Designing a minibinder against CheY

The target is chemotaxis protein CheY from Rhodospirillales.

Target sequence: MNVLIVEDNINFRRLLRTILTSIHVHDVMESEDGESALDLLRTYPADLVLLDWKMEPMDGLAFMHRLRQGPDSPNPTVPVIMVSGYTDAALIAQARDVGVNEFLAKPISAKSLMTRVIAVIDSPRPFVKSGRYYGPDRRRKQVPLKESERRNRS

Starting binder sequence: SREEERDRLYRLLKRKMKKLYPEYLRLMEEKEEAKKGGDEVSEELRRKMKEIERRFDEVDELIDKLWNMSQDDDDDDD

The two are predicted to dock like this:
Amino acid sequence: MNVLIVEDNINFRRLLRTILTSIHVHDVMESEDGESALDLLRTYPADLVLLDWKMEPMDGLAFMHRLRQGPDSPNPTVPVIMVSGYTDAALIAQARDVGVNEFLAKPISAKSLMTRVIAVIDSPRPFVKSGRYYGPDRRRKQVPLKESERRNRS
Amino acid sequence: SREEERDRLYRLLKRKMKKLYPEYLRLMEEKEEAKKGGDEVSEELRRKMKEIERRFDEVDELIDKLWNMSQDDDDDDD
Repeated sequence: MNVLIVEDNINFRRLLRTILTSIHVHDVMESEDGESALDLLRTYPADLVLLDWKMEPMDGLAFMHRLRQGPDSPNPTVPVIMVSGYTDAALIAQARDVGVNEFLAKPISAKSLMTRVIAVIDSPRPFVKSGRYYGPDRRRKQVPLKESERRNRS
Repeated sequence: SREEERDRLYRLLKRKMKKLYPEYLRLMEEKEEAKKGGDEVSEELRRKMKEIERRFDEVDELIDKLWNMSQDDDDDDD
């Protein structure tokens, strides 16, 4: 399984990589921003992208537009897990509309990351292709939105 | 040093996750088997699941420490 981490914080990338390698995901690449991630996806056959929603200079929304709908997209169907410190319904709906598959809240929990990764491994993805264009099926799975997945001391 | 402490915490996180992951998978298999044969999970399986949740809580405490160290680094660099 090949995973791409798109995150500008080096310490958060190290944290994600440590958890992934602990669950036997050893092929992991990292990128600091959306543009570098798109370039890397041209040659790296990612099976999953972990995407920080808030990044500079290209944020997660702009990255998803380029990935899903851009004419030059290197991998328009790759599963994407969005990682965000903010998970209100409006943000989730926006992310879903641009083709995000799953969500993780910051700060992450090890169980939540692990279960999302396992779900991607076990869930075959139907392709919807029409010529050059491929968009994700716009019917969306329900995004899990549970407060128990947002870790907190209280 | 701070880097030595961070490295120690990452090694501890890795060690705990490597033990926890296969146990979690086994319990999930047991849970799925119970669902196929019926609809209730045994009390023994519930106890095992509760213990697994405690161990994930310990891991999440390590994640919180590492997360807070990363926030402190950002503040210092700014």

Every structure and binding outcome here comes from prediction, and none from measurement.

1. With L25Y and D64E in place, the binder is predicted to underperform the starting design, our current lead. On its first helix, position 25 loses a faint touch with target I118. On its second, D64 forms a salt bridge with target R151, while the longer glutamate only grazes target P107. That lost bridge may be the cost, though the mutations come together.

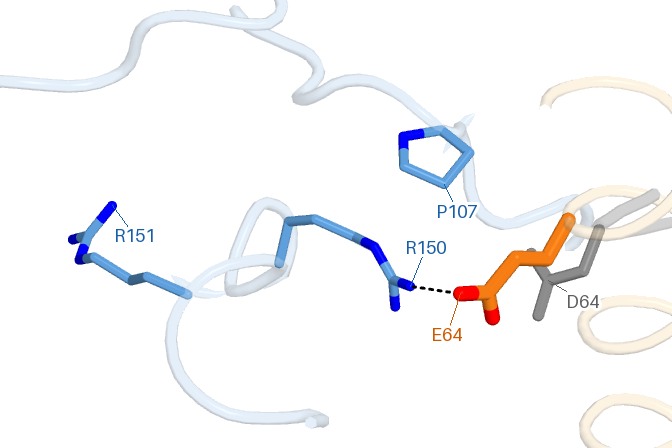
D64E near target P107, R150 and R151, with the old side chain gray, the new one orange and target residues blue. In every panel, a dashed line is a polar contact in that particular model; some don't hold up in repeat predictions, and the text doesn't count them.

2. Next we model L13D and F56Y, which appear to impair binding severely. In the lead, L13 rests against target T18, and F56 against target A110, K111 and M114. The variant cannot be placed reliably, so we can only suspect that these nonpolar contacts tolerate a charge or hydroxyl poorly.

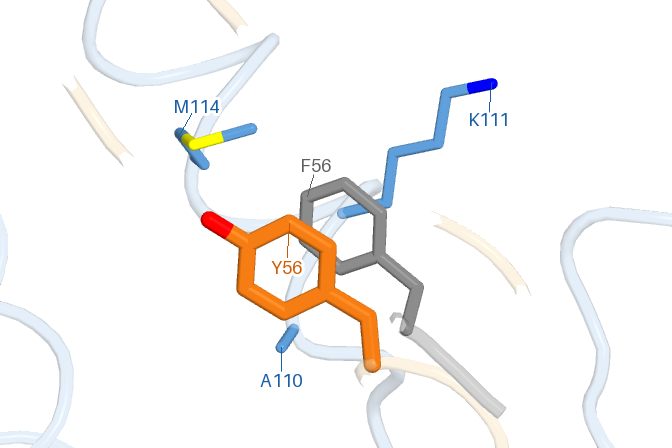
F56Y beside target A110, K111 and M114, with the variant laid onto the earlier design's pose.

3. The K14E, E53L, D60G form is predicted to perform far worse than the current lead. K14 only brushes the target, but E53 pairs with target K111, and D60 hydrogen-bonds to the backbone of target A110. Again the pose is uncertain, though neither leucine nor glycine could supply those side-chain bonds.

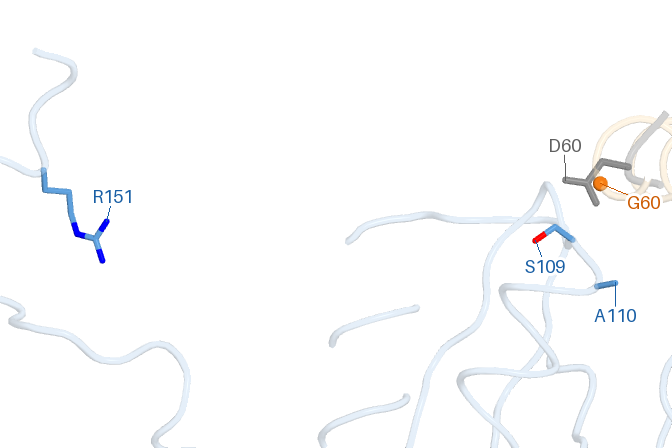
D60G near target S109, A110 and R151.

4. With Y24W and D73Q, the binder's modeled hold is essentially unchanged, and the lead stays. Tryptophan keeps tyrosine's contact with target M114 and trades target T115 for I118, while position 73 loses a marginal touch with target N11. Either ring seems to suit position 24.

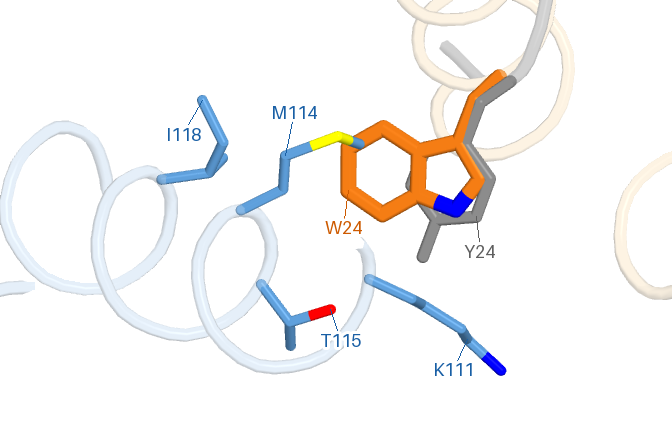
Y24W with target K111, M114, T115 and I118.

5. With L13F, M17L and F56H, the binder is predicted to fall far behind the current lead. L13 and F56 are replaced again, along with M17, which lies against target S22 and A110. No trustworthy pose emerges, but altered shapes and a more polar ring may disturb the nonpolar fit.

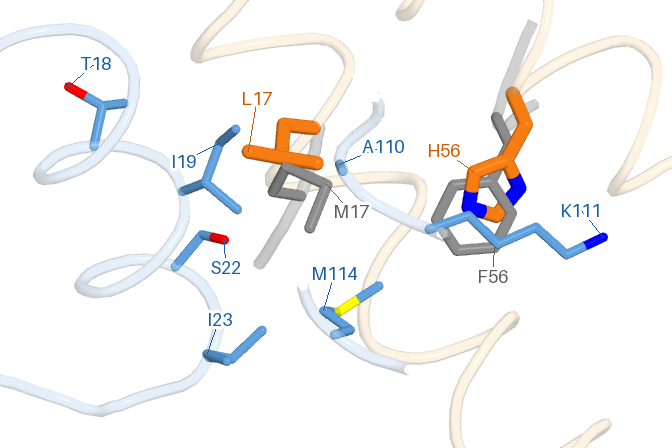
F56H and M17L with target T18, I19, S22, I23, A110, K111 and M114.

6. This step models D7Q and I63W, and they appear to weaken binding. Glutamine gives up D7's salt bridge to target R14. I63 touches target L15 and A110; tryptophan also reaches target I19, S109 and L113 and bonds to the backbone of I108. Yet binder M17 and F56 both leave target A110, so the bulky ring may be displacing its neighbors.

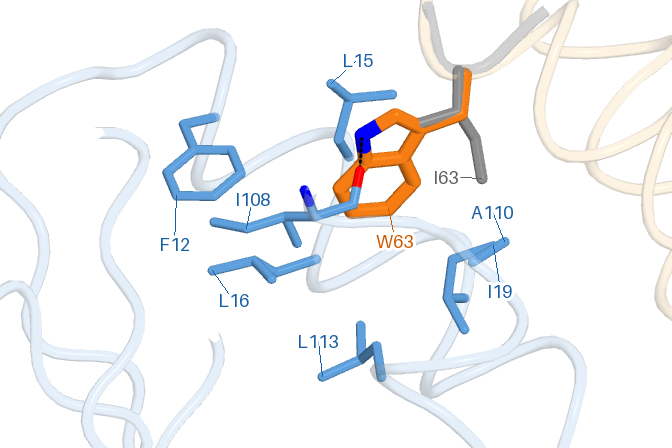
I63W among target F12, L15, L16, I19, I108, A110 and L113.

7. Against the target, the Y10R, D60E, I63L form is expected to do far worse than the current lead. Y10 lies along target R14, L15 and T18. Arginine there puts a positive charge beside R14, and binder D7 loses its bridge to that residue. E60 gains hydrogen bonds to target S109 and K111, and L63 reaches target I19, but repulsion plausibly outweighs these gains.

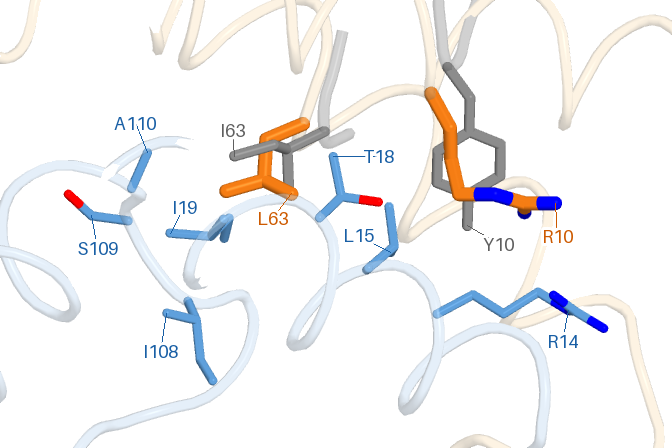
I63L and Y10R with target R14, L15, T18, I19, I108, S109 and A110.

8. With Y10L, Y21F and W67Y, the predicted hold tightens, and this becomes the current lead. Leucine still covers target R14, L15 and T18, without tyrosine's hydrogen bonding. F21 keeps target I23, H24 and M114, and Y67 keeps target F12, K106 and P107. Binder E3 gains a salt bridge to target R14, though binder R6 also comes near that positive charge. Smaller side chains may seat better, but we cannot credit any one mutation.

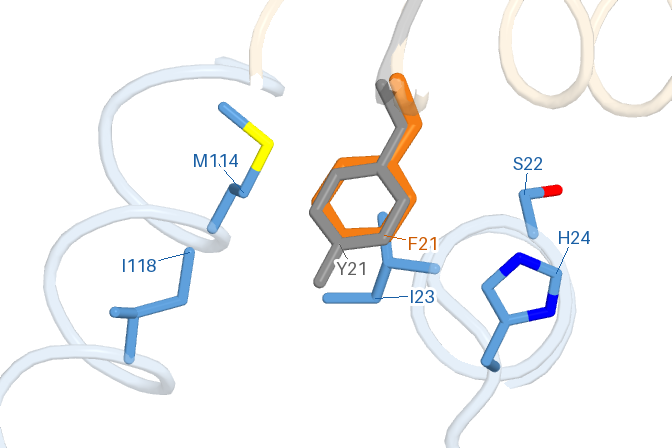
Y21F with target S22, I23, H24, M114 and I118.

9. With E53D and I63A in place, the binder is predicted to outbind the current lead, and replaces it. The shorter aspartate preserves the salt bridge to target K111. Alanine gives up isoleucine's packing and just skims target L15 and I108, while binder D60 gains a hydrogen bond to target S109. Less bulk may let the second helix settle, which fits the poorer variants carrying tryptophan or leucine at 63.

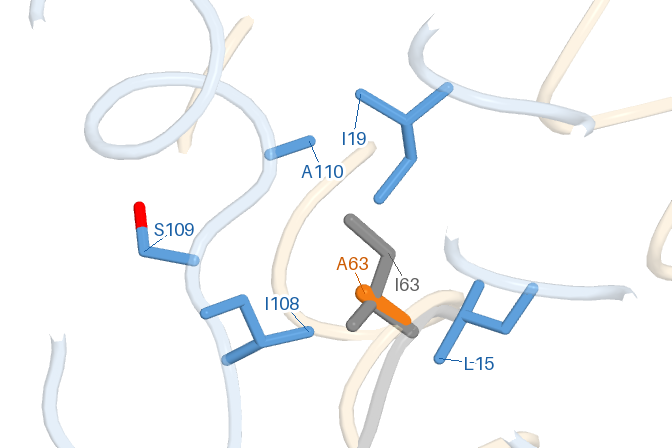
I63A with target L15, I19, I108, S109 and A110.

10. Here we model E3M and D74H, which appear to leave binding unaffected, so neither is kept. The salt bridge from E3 to target R14 disappears, as does the hydrogen bond from D74 to target N9. These bonds, near the binder's ends, seem to contribute little.

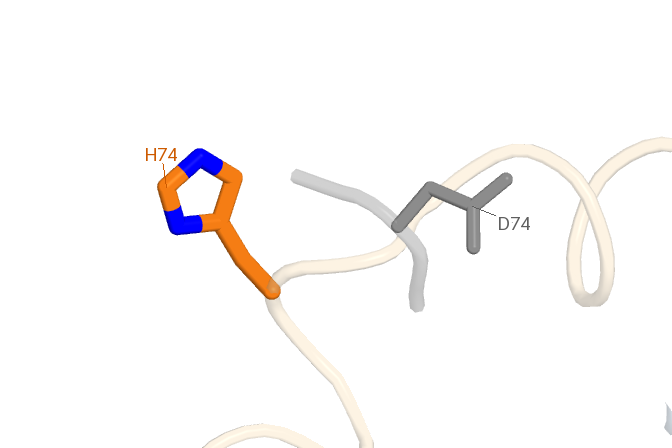
D74H, with the old binder laid onto the new pose and no target residue close enough to draw.

11. The K18E, D74H form is predicted to perform on a par with the current lead, which stays. Position 18 touches target S22 with either charge, as we might expect beside a neutral partner. H74 now leans against target N9 in place of the hydrogen bond.

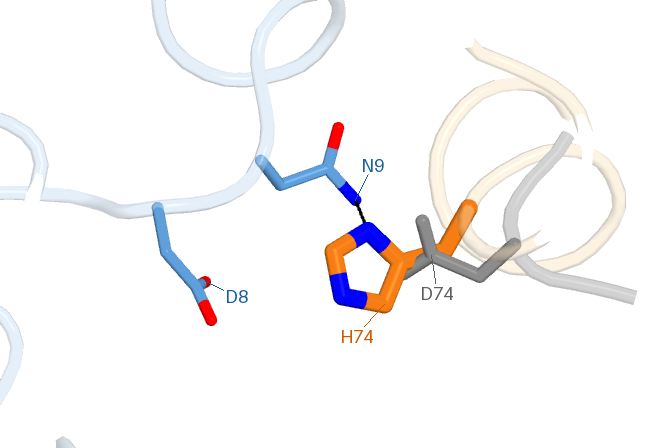
D74H beside target D8 and N9.

12. With Q71V and D74H, the computed hold is about the same, and we keep the lead. Valine, like glutamine, only grazes target N9. Histidine settles against target D8 and N9, while binder D73 loses its hydrogen bond to target N11, with little apparent consequence.

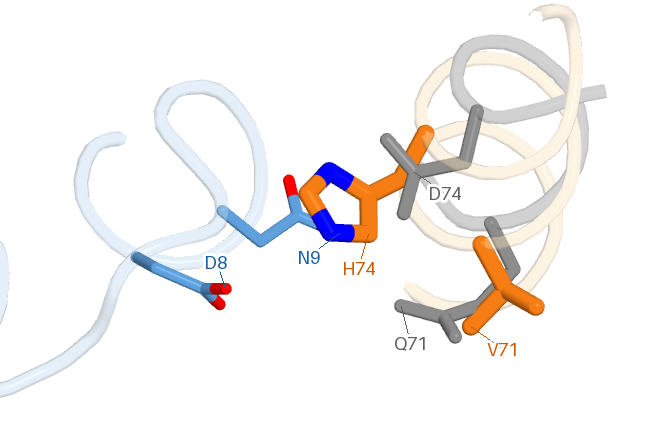
D74H and Q71V near target D8 and N9.

13. With R6M, L10V and M17F, the binder is predicted to underperform the current lead by a wide margin. Methionine stays against target N11 and removes a like charge near target R14. But valine no longer reaches target L15, and phenylalanine adds target I19 and I23 to M17's contacts. Lost coverage at 10 or a poor fit at 17 could be responsible.

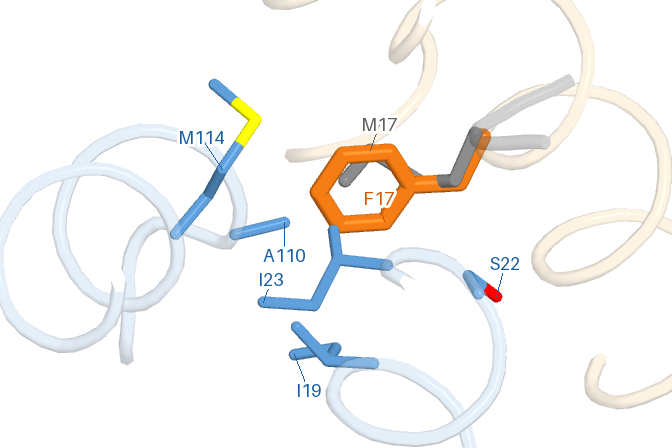
M17F with target I19, S22, I23, A110 and M114.

14. Now we model E3M, R15A and D73L, and binding appears unaffected, so the lead stands. Position 15 has no lasting target contact either way, and L73 rests on target N11 instead of hydrogen-bonding to it. The bridges from binder E3 and D7 to target R14 both vanish, suggesting that this lead can spare them.

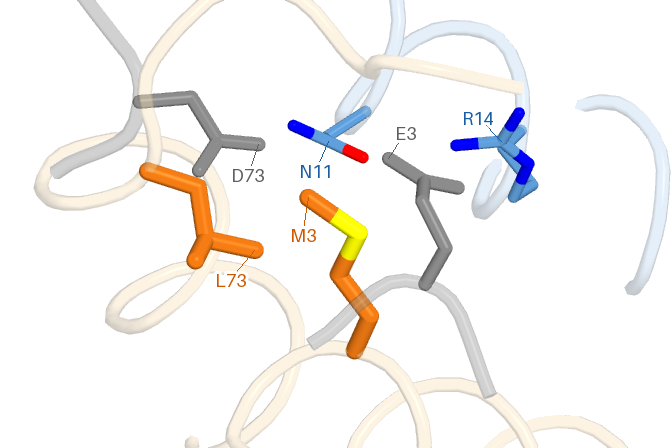
D73L and E3M with target N11 and R14.

15. The R2L, F56M form is predicted to do worse than the current lead. Position 2 stays clear of the target, so suspicion falls on 56. Methionine keeps target K111 but loses M114, and binder D60 loses its bond to target S109. Together with the tyrosine and histidine variants, this suggests a need for a nonpolar ring.

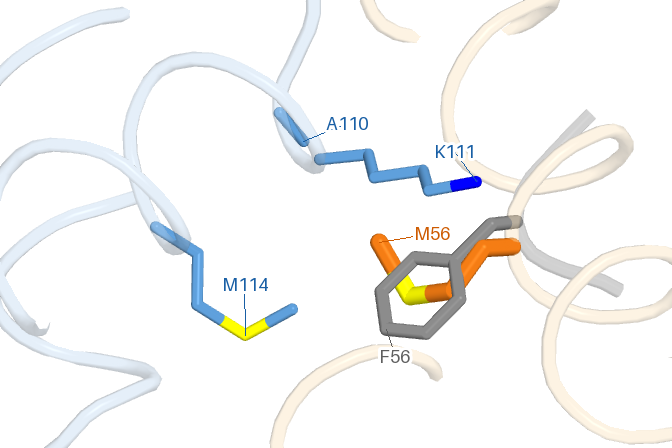
F56M with target A110, K111 and M114.

16. With E3M and D78Q, the predicted hold is unchanged, as is the lead. Position 3 again gives up its bridge to target R14, and position 78, at the binder's tail, engages the target in neither form.

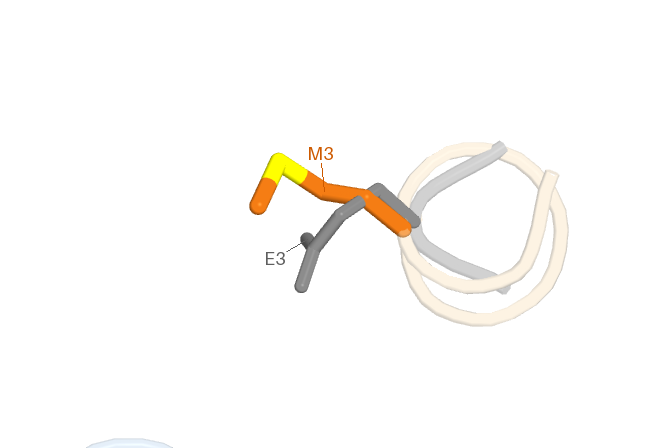
E3M, with the old binder laid onto the new pose and no target residue near enough to draw.

17. With E3K and K18Q in place, the binder is predicted to match the current lead, which we retain. Lysine loses the bridge to target R14 and makes no stable contact, which may spare it repulsion. Glutamine maintains the contact with target S22.

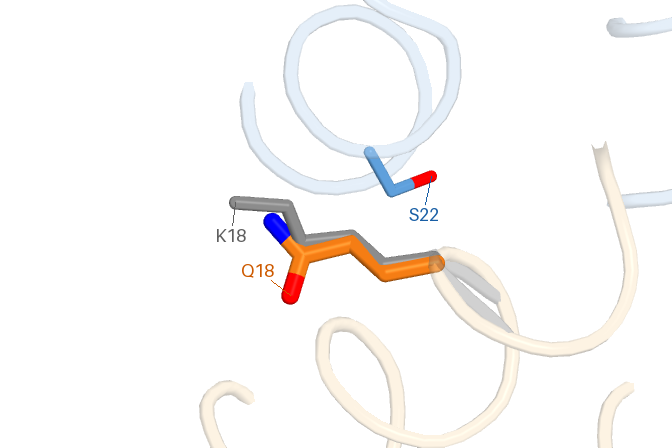
K18Q beside target S22.

18. This step models E3M, K18E and E58V, which appear to make no difference to binding. Neither M3 nor V58 engages the target, and E18 still touches target S22. Binder D73 and D74 lose their hydrogen bonds to target N11 and N9 without evident cost.

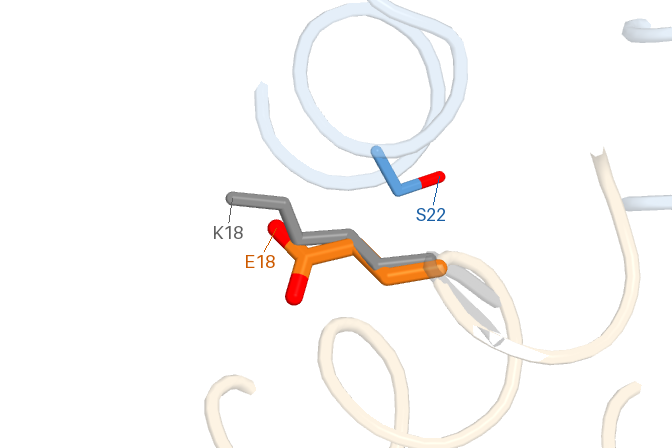
K18E beside target S22.

The best design is the lead from step 9, carrying Y10L, Y21F, E53D, I63A and W67Y. Its interface is modeled with confidence, and it is predicted to outbind the start.

Final binder sequence: SREEERDRLLRLLKRKMKKLFPEYLRLMEEKEEAKKGGDEVSEELRRKMKEIDRRFDEVDELADKLYNMSQDDDDDDD

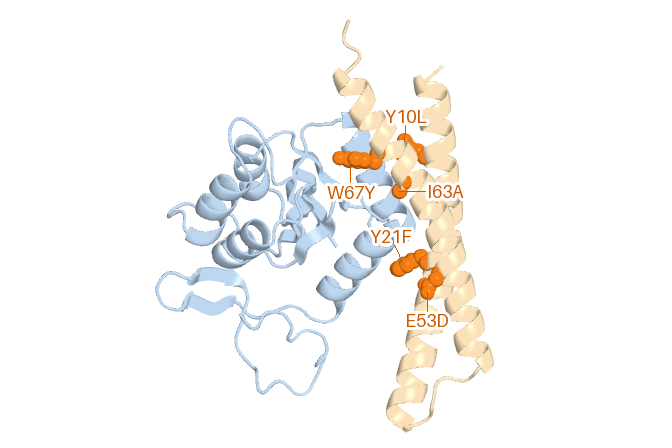
The whole final complex, with the target pale blue, the binder pale orange and side chains that differ from the start as orange spheres.

So what does CheY want? The predictions favor a closely fitted nonpolar face: binder L10 over target L15 and T18, flexible M17 against target S22 and A110, and rings at binder 21, 24 and 56 around target M114, with phenylalanine at 56. They also favor tyrosine at binder 67 beside target F12 and P107, a small residue at binder 63, and aspartates at binder 53 and 60, facing target K111 and the S109–A110 segment. Because the mutations come in groups, each preference is an inference.

Binder positions 3, 18, 73 and 74 look forgiving. The predictions argue against a positive charge at binder 10, bulk at 63, and replacing M17 or F56. Here, extra contacts alone do not make a better predicted binder.